# Tuning an antibody against the ribonuclease P protein component

The target is the protein component of bacterial ribonuclease P: MPAGREGASVFLPDSLRQFRLPRKCLLKKNQDFVTVYRHGRRVHGAGFSIIFLENGRECSRIGISISRKIKGAVVRNRIKRIFRESFRLQRDTYPRGADIVISVRPGFSVDSPARISKAVERVLKEESG

The starting antibody Fv, with VH and VL each numbered sequentially, is: VH: QITLKESGPTLVKPTQTLTLTCTFSGFSLSTGGGEMSWIRQPPGKALEWLASIWGSGWKFYNPSLKSRLTVTKDTSKNQVVLTMTNMDPVDTATYYCARRDLSGLAYWGQGTLVTVSS VL: DIQMTQSPSSLSTSVGDRVTITCRASQDIDDLLAWYQQKPGKAPKLLIYDASSLQSGVASRFSGSGSGTDFTFTISSLQPEDVATYFCQQIYSSATTFGQGTKLEIK

Computed backbone of the complex, before any changes:
Amino acid sequence: MPAGREGASVFLPDSLRQFRLPRKCLLKKNQDFVTVYRHGRRVHGAGFSIIFLENGRECSRIGISISRKIKGAVVRNRIKRIFRESFRLQRDTYPRGADIVISVRPGFSVDSPARISKAVERVLKEESG
Amino acid sequence: QITLKESGPTLVKPTQTLTLTCTFSGFSLSTGGGEMSWIRQPPGKALEWLASIWGSGWKFYNPSLKSRLTVTKDTSKNQVVLTMTNMDPVDTATYYCARRDLSGLAYWGQGTLVTVSS
Amino acid sequence: DIQMTQSPSSLSTSVGDRVTITCRASQDIDDLLAWYQQKPGKAPKLLIYDASSLQSGVASRFSGSGSGTDFTFTISSLQPEDVATYFCQQIYSSATTFGQGTKLEIK
């Protein structure tokens, strides 16, 4: 998607519009991250954790919290995009009606949305039925 | 005022399936309505978490028991139901339902003792 | 699974005494630990969450501290109504586990 989404025309095939990630499905406020971190259920994968708390909303919201030990704006932004793209494309893998925080730690090495989706699916499938 | 109460058989034979019902009041377990859990305690032993369910219907199971457990809810009846298959004498315990508040299980039923013997 | 080891397993002490119970996790669980009180024949009662936060309606003589793997529960001045079994719970993992408990009695 172009950086000027708000001010530029974007053409998506109808079959891909269901995979959009609206801003209302992004967890942005620090308070919301703190609430999920303190009260959510946690599952742990290699170099990351998923914390999730039921929110009572129509959509799940995702936020990515990256350890300050992981340096570099390019690296940090890439990690955020990989997880957001995984959530956008594989929405049904993630808990429904939840605020979701992805906590990324040093040692995280996954470099593609497809690999992240598989890692997330494995971790969540062990907890969900 | 939130109340929880477990009901079901108190005596079960080995290999049978246990079905327990938690009936609650003071809240609704619809989407956003919170988390309900089943926990058991064998006589003189530690508590063991079995399963949990959210108002949205999302479910969580103890991995060591997952193949034997099913948790469901009936929102209109204010009930959560636990089913546990292939019961064995080692499953003799008091079974509790509980409701999570923040980071702890703040509300508990009185518990029901289930004895598994021939 | 994360194992929670409590000590002591039982404790007998006098009214007014300071009581200390410890809980050790088999791995780092941050501060994601709760403490419960259970009287004979009764359901557990939540006392402390997030290692040190007092649950609403719980007496101020109860407190908790710790993070990582080592946690402490304290009753500053034991009262007769505090006779019970006390246990911890880690919620760091969705597969939550409990300590075996510490039985507290009055001499």

All structures and outcomes here are computed predictions, plausible but untested by experiment.

## VL CDR3, VH CDR2 and the target strand around R42

The first trial combines VH G33L with VL Y92E, and predicted affinity decreases. VL Y92 packs against target H44, whereas the glutamate hydrogen-bonds to it and forms a salt bridge with target R42. VH position 33 only grazes target E54 either way. The new polar contacts bring no net benefit, though neither substitution can be blamed alone. The starting design remains the parent, the best design so far.

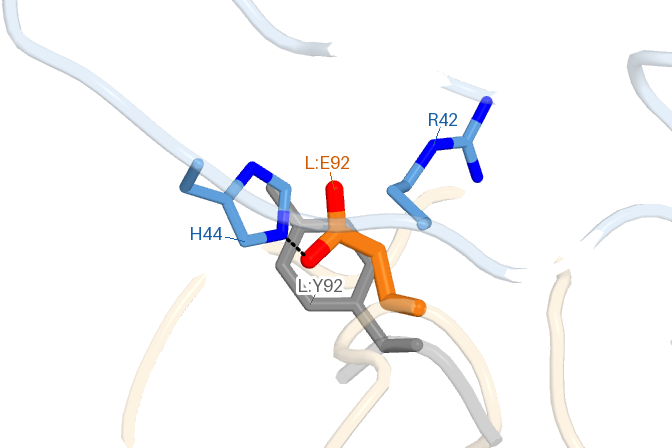
VL Y92E is shown with target R42 and H44, with the old side chain gray, the new one orange and target residues blue. Throughout, dashed lines are the polar contacts of just the one model drawn; some don't hold up in repeat predictions, and the text doesn't count them.

VH F60Y, in CDR2, is predicted to be damaging. The phenylalanine lies against target R41, F52 and E127. Tyrosine keeps only R41 and hydrogen-bonds to it, while VL S94 loses its side-chain bond to that arginine. The added hydroxyl may compete for an existing partner at the expense of packing.

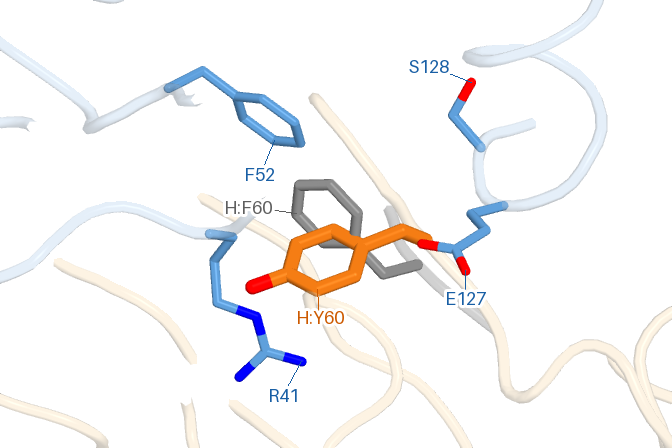
VH F60Y is shown with target R41, F52, E127 and S128.

With VL S93L, in CDR3, predicted affinity increases. Serine hardly reaches target R42 and H44, but leucine rests against both, and neighboring VL Y92 gains a backbone hydrogen bond to target R42. Even polar residues offer surfaces for packing, which the larger side chain probably exploits. This design becomes the parent.

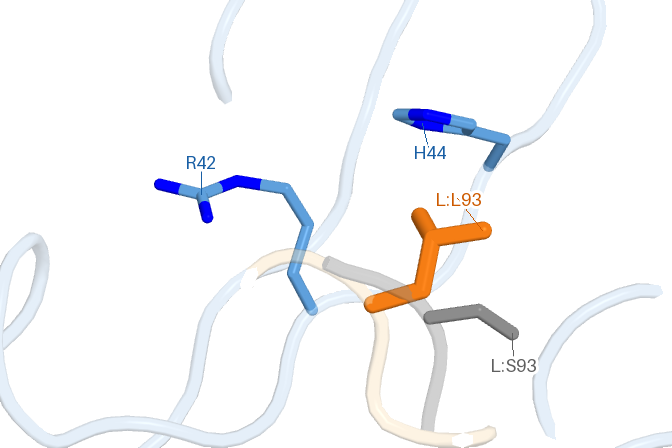
VL S93L is shown with target R42 and H44.

## Around target R38, H39 and R41

The CDR3 substitution VH S103T is predicted to be tolerated, without gain. The serine's hydrogen bond to target H39 disappears, and threonine finds no lasting contact. That bond seems to contribute little, and the parent is kept.

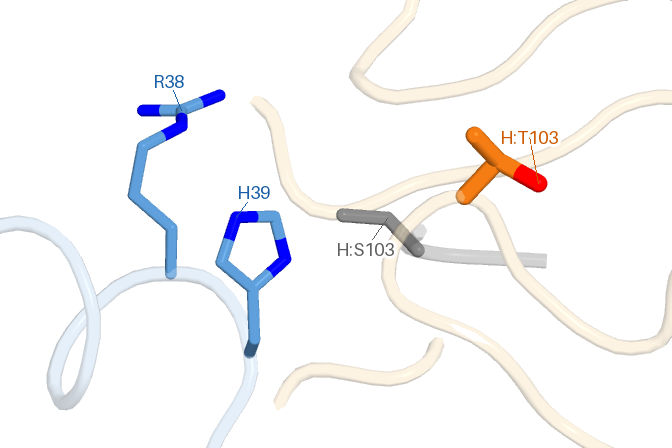
VH S103T is shown with target R38 and H39.

VL T96W, in CDR3, is predicted to be advantageous. Threonine makes no stable contact, whereas tryptophan reaches target R41. A broad aromatic ring suits both the flat charged group and the aliphatic stem of arginine, which likely explains the gain. The substitution joins VL S93L in the parent.

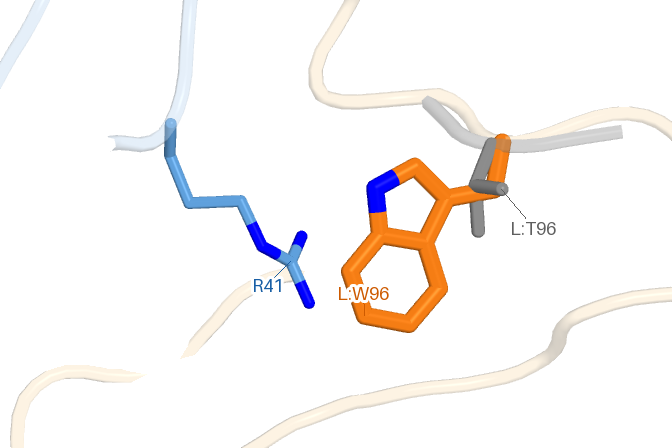
VL T96W is shown with target R41.

The next trial makes VL L32W in CDR1, and predicted affinity decreases sharply. Leucine sits against target R38 in a helix, and tryptophan keeps that contact while adding target Y37. These contacts do not explain the loss, although the bulky ring may be hard to accommodate. Leucine stays.

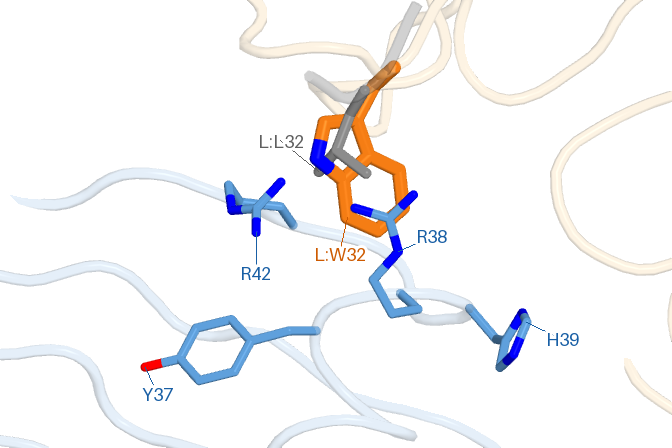
VL L32W is shown with target Y37, R38, H39 and R42.

Predicted affinity holds about steady with VL D50Q, in CDR2. A salt bridge to target R38 becomes a hydrogen bond, suggesting that a neutral polar partner serves about as well as a charged one here. The parent keeps its aspartate.

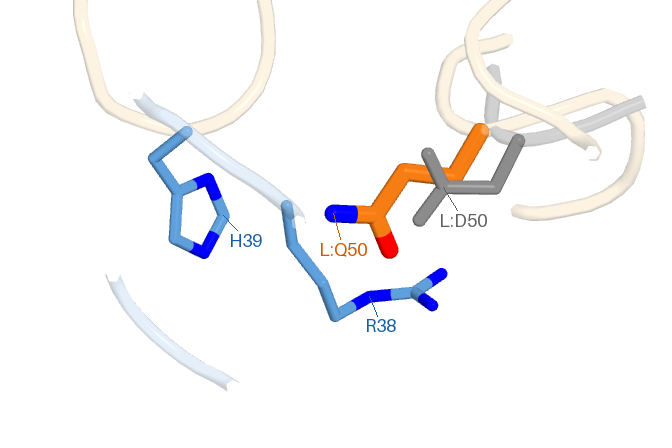
VL D50Q is shown with target R38 and H39.

VH F60D is predicted to be severely damaging. Aspartate forms a salt bridge with target R41 but gives up the ring's packing against target F52 and S128. Meanwhile, VH E35 and VH S52 lose their bonds to that arginine, and VH W54 loses contact with target F52. The new salt bridge thus only replaces an old one. Both tyrosine and aspartate forfeit target F52, which suggests that this nonpolar contact is why phenylalanine is favored.

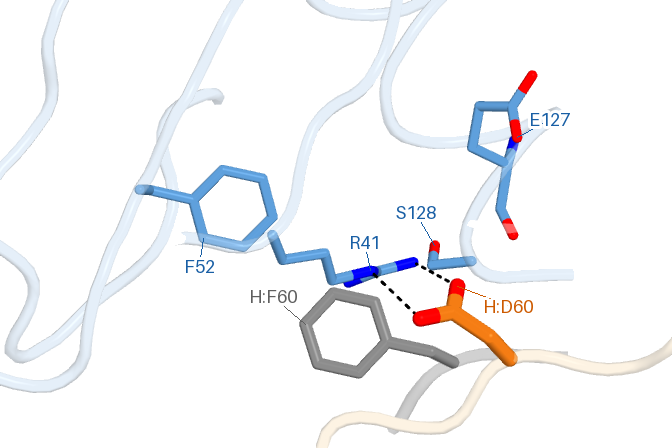
VH F60D is shown with target R41, F52, E127 and S128.

In CDR1, VH E35D leaves predicted affinity essentially unchanged. The shorter acid still forms the salt bridge with target R41, so the site appears to accept either length. The substitution is not carried forward.

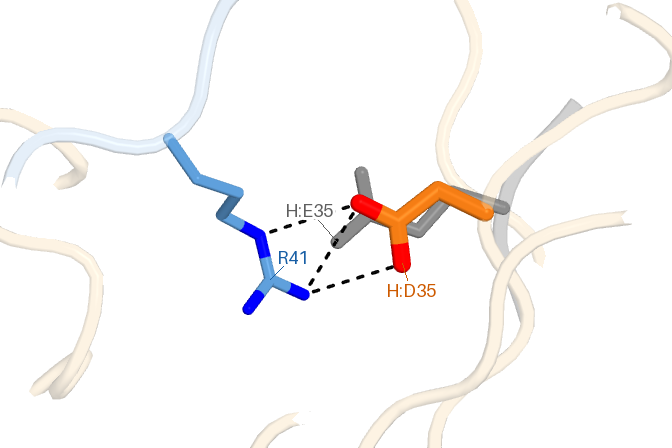
VH E35D is shown with target R41.

## The CDR3 loops of VH and VL

VH L102M is predicted to be tolerated, with no clear benefit. Like leucine, methionine lies against target H39, and it adds a backbone hydrogen bond to that residue. The two similarly sized nonpolar side chains seem interchangeable, and the parent stands.

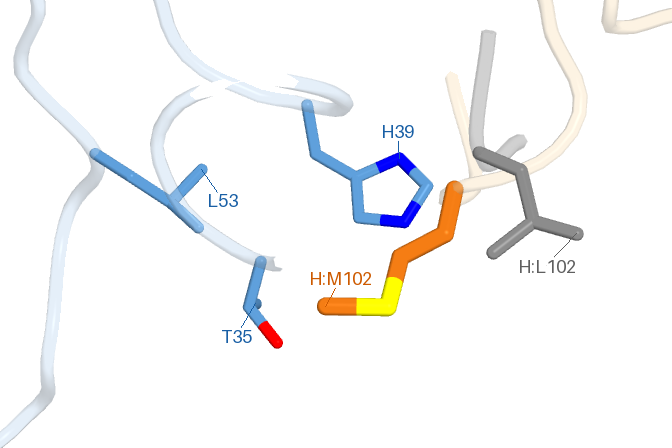
VH L102M is shown with target T35, H39 and L53.

When VH D101L and VL I91T are made together, predicted affinity increases. Neither position holds a stable contact with the target before or after. Elsewhere, VH W54 gains packing with target A98, VH P63 meets target E127, and the VH G55 backbone bonds to target E54, while VH S56 stops packing there. Much the same shifts accompany VL D50Q without benefit, so they do not explain the gain. An effect on loop shape is possible, but neither substitution can be credited alone. Both enter the parent.

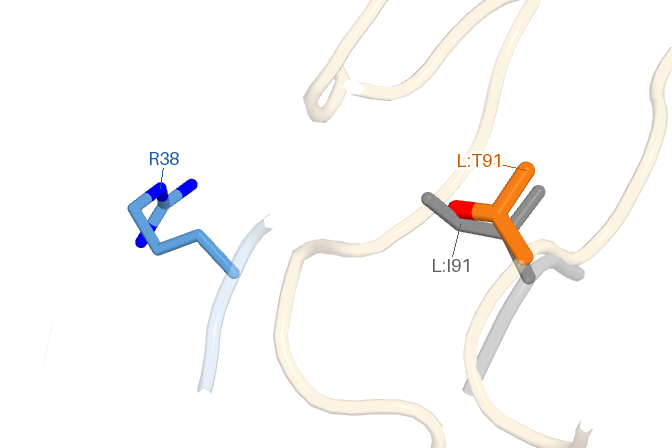
VL I91T is shown with target R38.

The reversion VL L93S is predicted to be damaging. Leucine's packing against target R42 and H44 gives way to glancing contacts with those residues and target E127. VL Y92 picks up contacts with target H44, apparently too little to compensate. Leucine is therefore favored in this parent too.

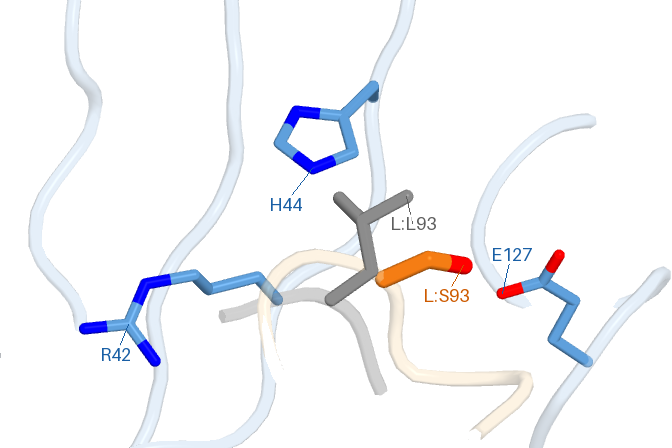
VL L93S is shown with target R42, H44 and E127.

With the reversion VL W96T, predicted affinity decreases. Packing against target R41 vanishes and no other contact changes, which supports the inference that the ring helps directly. Tryptophan is retained.

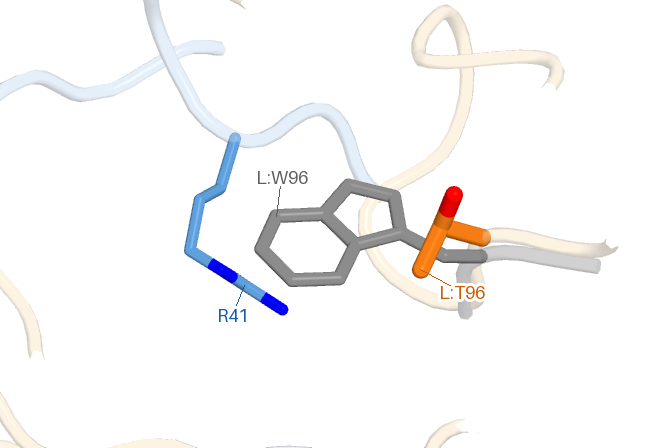
VL W96T is shown with target R41.

VL S94E is predicted to be damaging. The backbone bonds to target R41 and R42 survive, but serine's side-chain hydrogen bond and packing with target R41 are exchanged for contact with target V43. VH Y61 and VH P63 also lose hold of target E127. Glutamate may be too long for this spot, or may repel that nearby acid.

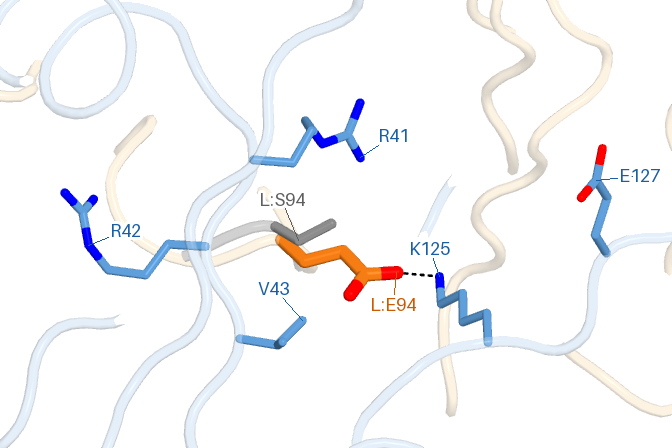
VL S94E is shown with target R41, R42, V43, K125 and E127.

## VH CDR2 and the target's C-terminus

VH K59L makes little difference to predicted affinity. Both residues hydrogen-bond to target G129 backbone to backbone, an interaction that need not depend on the side chain. The parent keeps lysine.

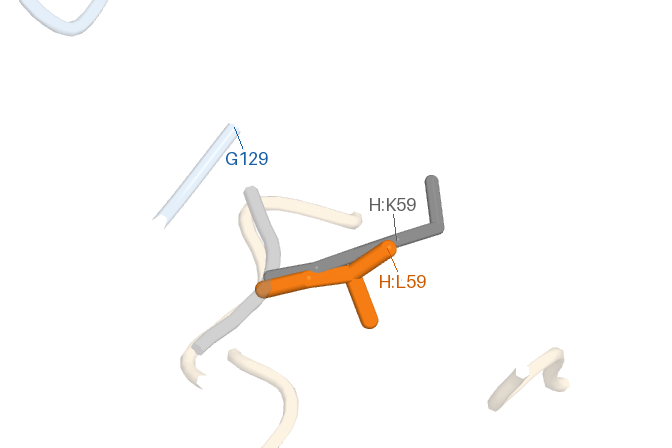
VH K59L is shown with target G129.

Pairing VH W58V with VH S103W decreases predicted affinity. VH W58 spreads across target F52, P95, S128 and G129 and hydrogen-bonds to S128, whereas valine merely brushes target R96. At VH 103, tryptophan loses the serine's bonds to target H39 and the R38 backbone. Losing the broad aromatic contact is a plausible cause, but the trial does not separate the substitutions. Neither is kept.

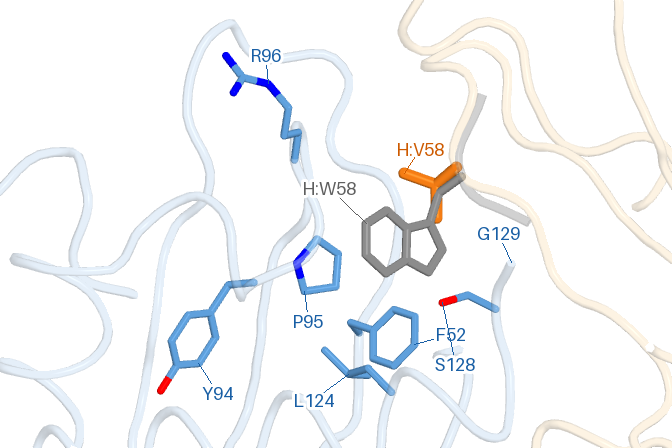
VH W58V is shown with target F52, Y94, P95, R96, L124, S128 and G129.

## The whole interface

The best design carries VH D101L with VL I91T, S93L and T96W, and its predicted affinity is far higher than that of the starting antibody.

Its sequence is: VH: QITLKESGPTLVKPTQTLTLTCTFSGFSLSTGGGEMSWIRQPPGKALEWLASIWGSGWKFYNPSLKSRLTVTKDTSKNQVVLTMTNMDPVDTATYYCARRLLSGLAYWGQGTLVTVSS VL: DIQMTQSPSSLSTSVGDRVTITCRASQDIDDLLAWYQQKPGKAPKLLIYDASSLQSGVASRFSGSGSGTDFTFTISSLQPEDVATYFCQQTYLSAWTFGQGTKLEIK

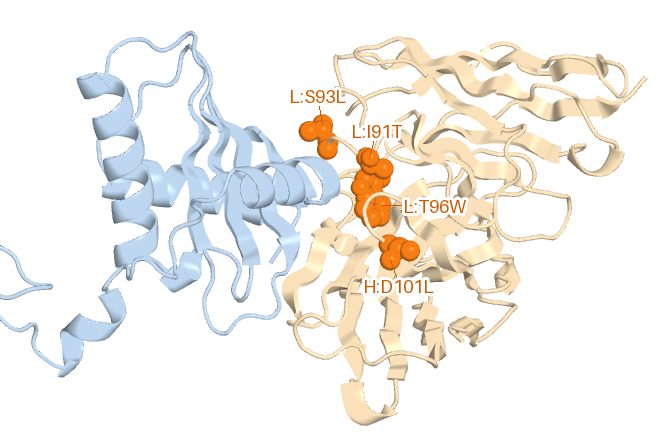
The final complex is shown with the target pale blue, the antibody pale orange and side chains that differ from the start as orange spheres.

The predictions favor a binder that surrounds target R41 with aromatic rings at VL 96 and VH 60, an acid of either length at VH 35, and serines at VL 94 and VH 52. Leucine at VL 93 covers target R42 and H44. VH W54, W58 and F60 pack around target F52, while the backbones of VH CDR1 and CDR2 bond to target E54. Along the helix bearing target R38 and H39, the model accepts aspartate or glutamine at VL 50, leucine or methionine at VH 102, and serine or threonine at VH 103. VH L101 and VL T91 are favored as a pair despite making no stable target contact.

The predictions argue against polar replacements for VH F60, tryptophan at VL 32, glutamate at VL 94, and a return to small side chains at VL 93 and 96. Near this target's arginines, they favor filling unused space with nonpolar or aromatic side chains over adding acids that displace existing contacts.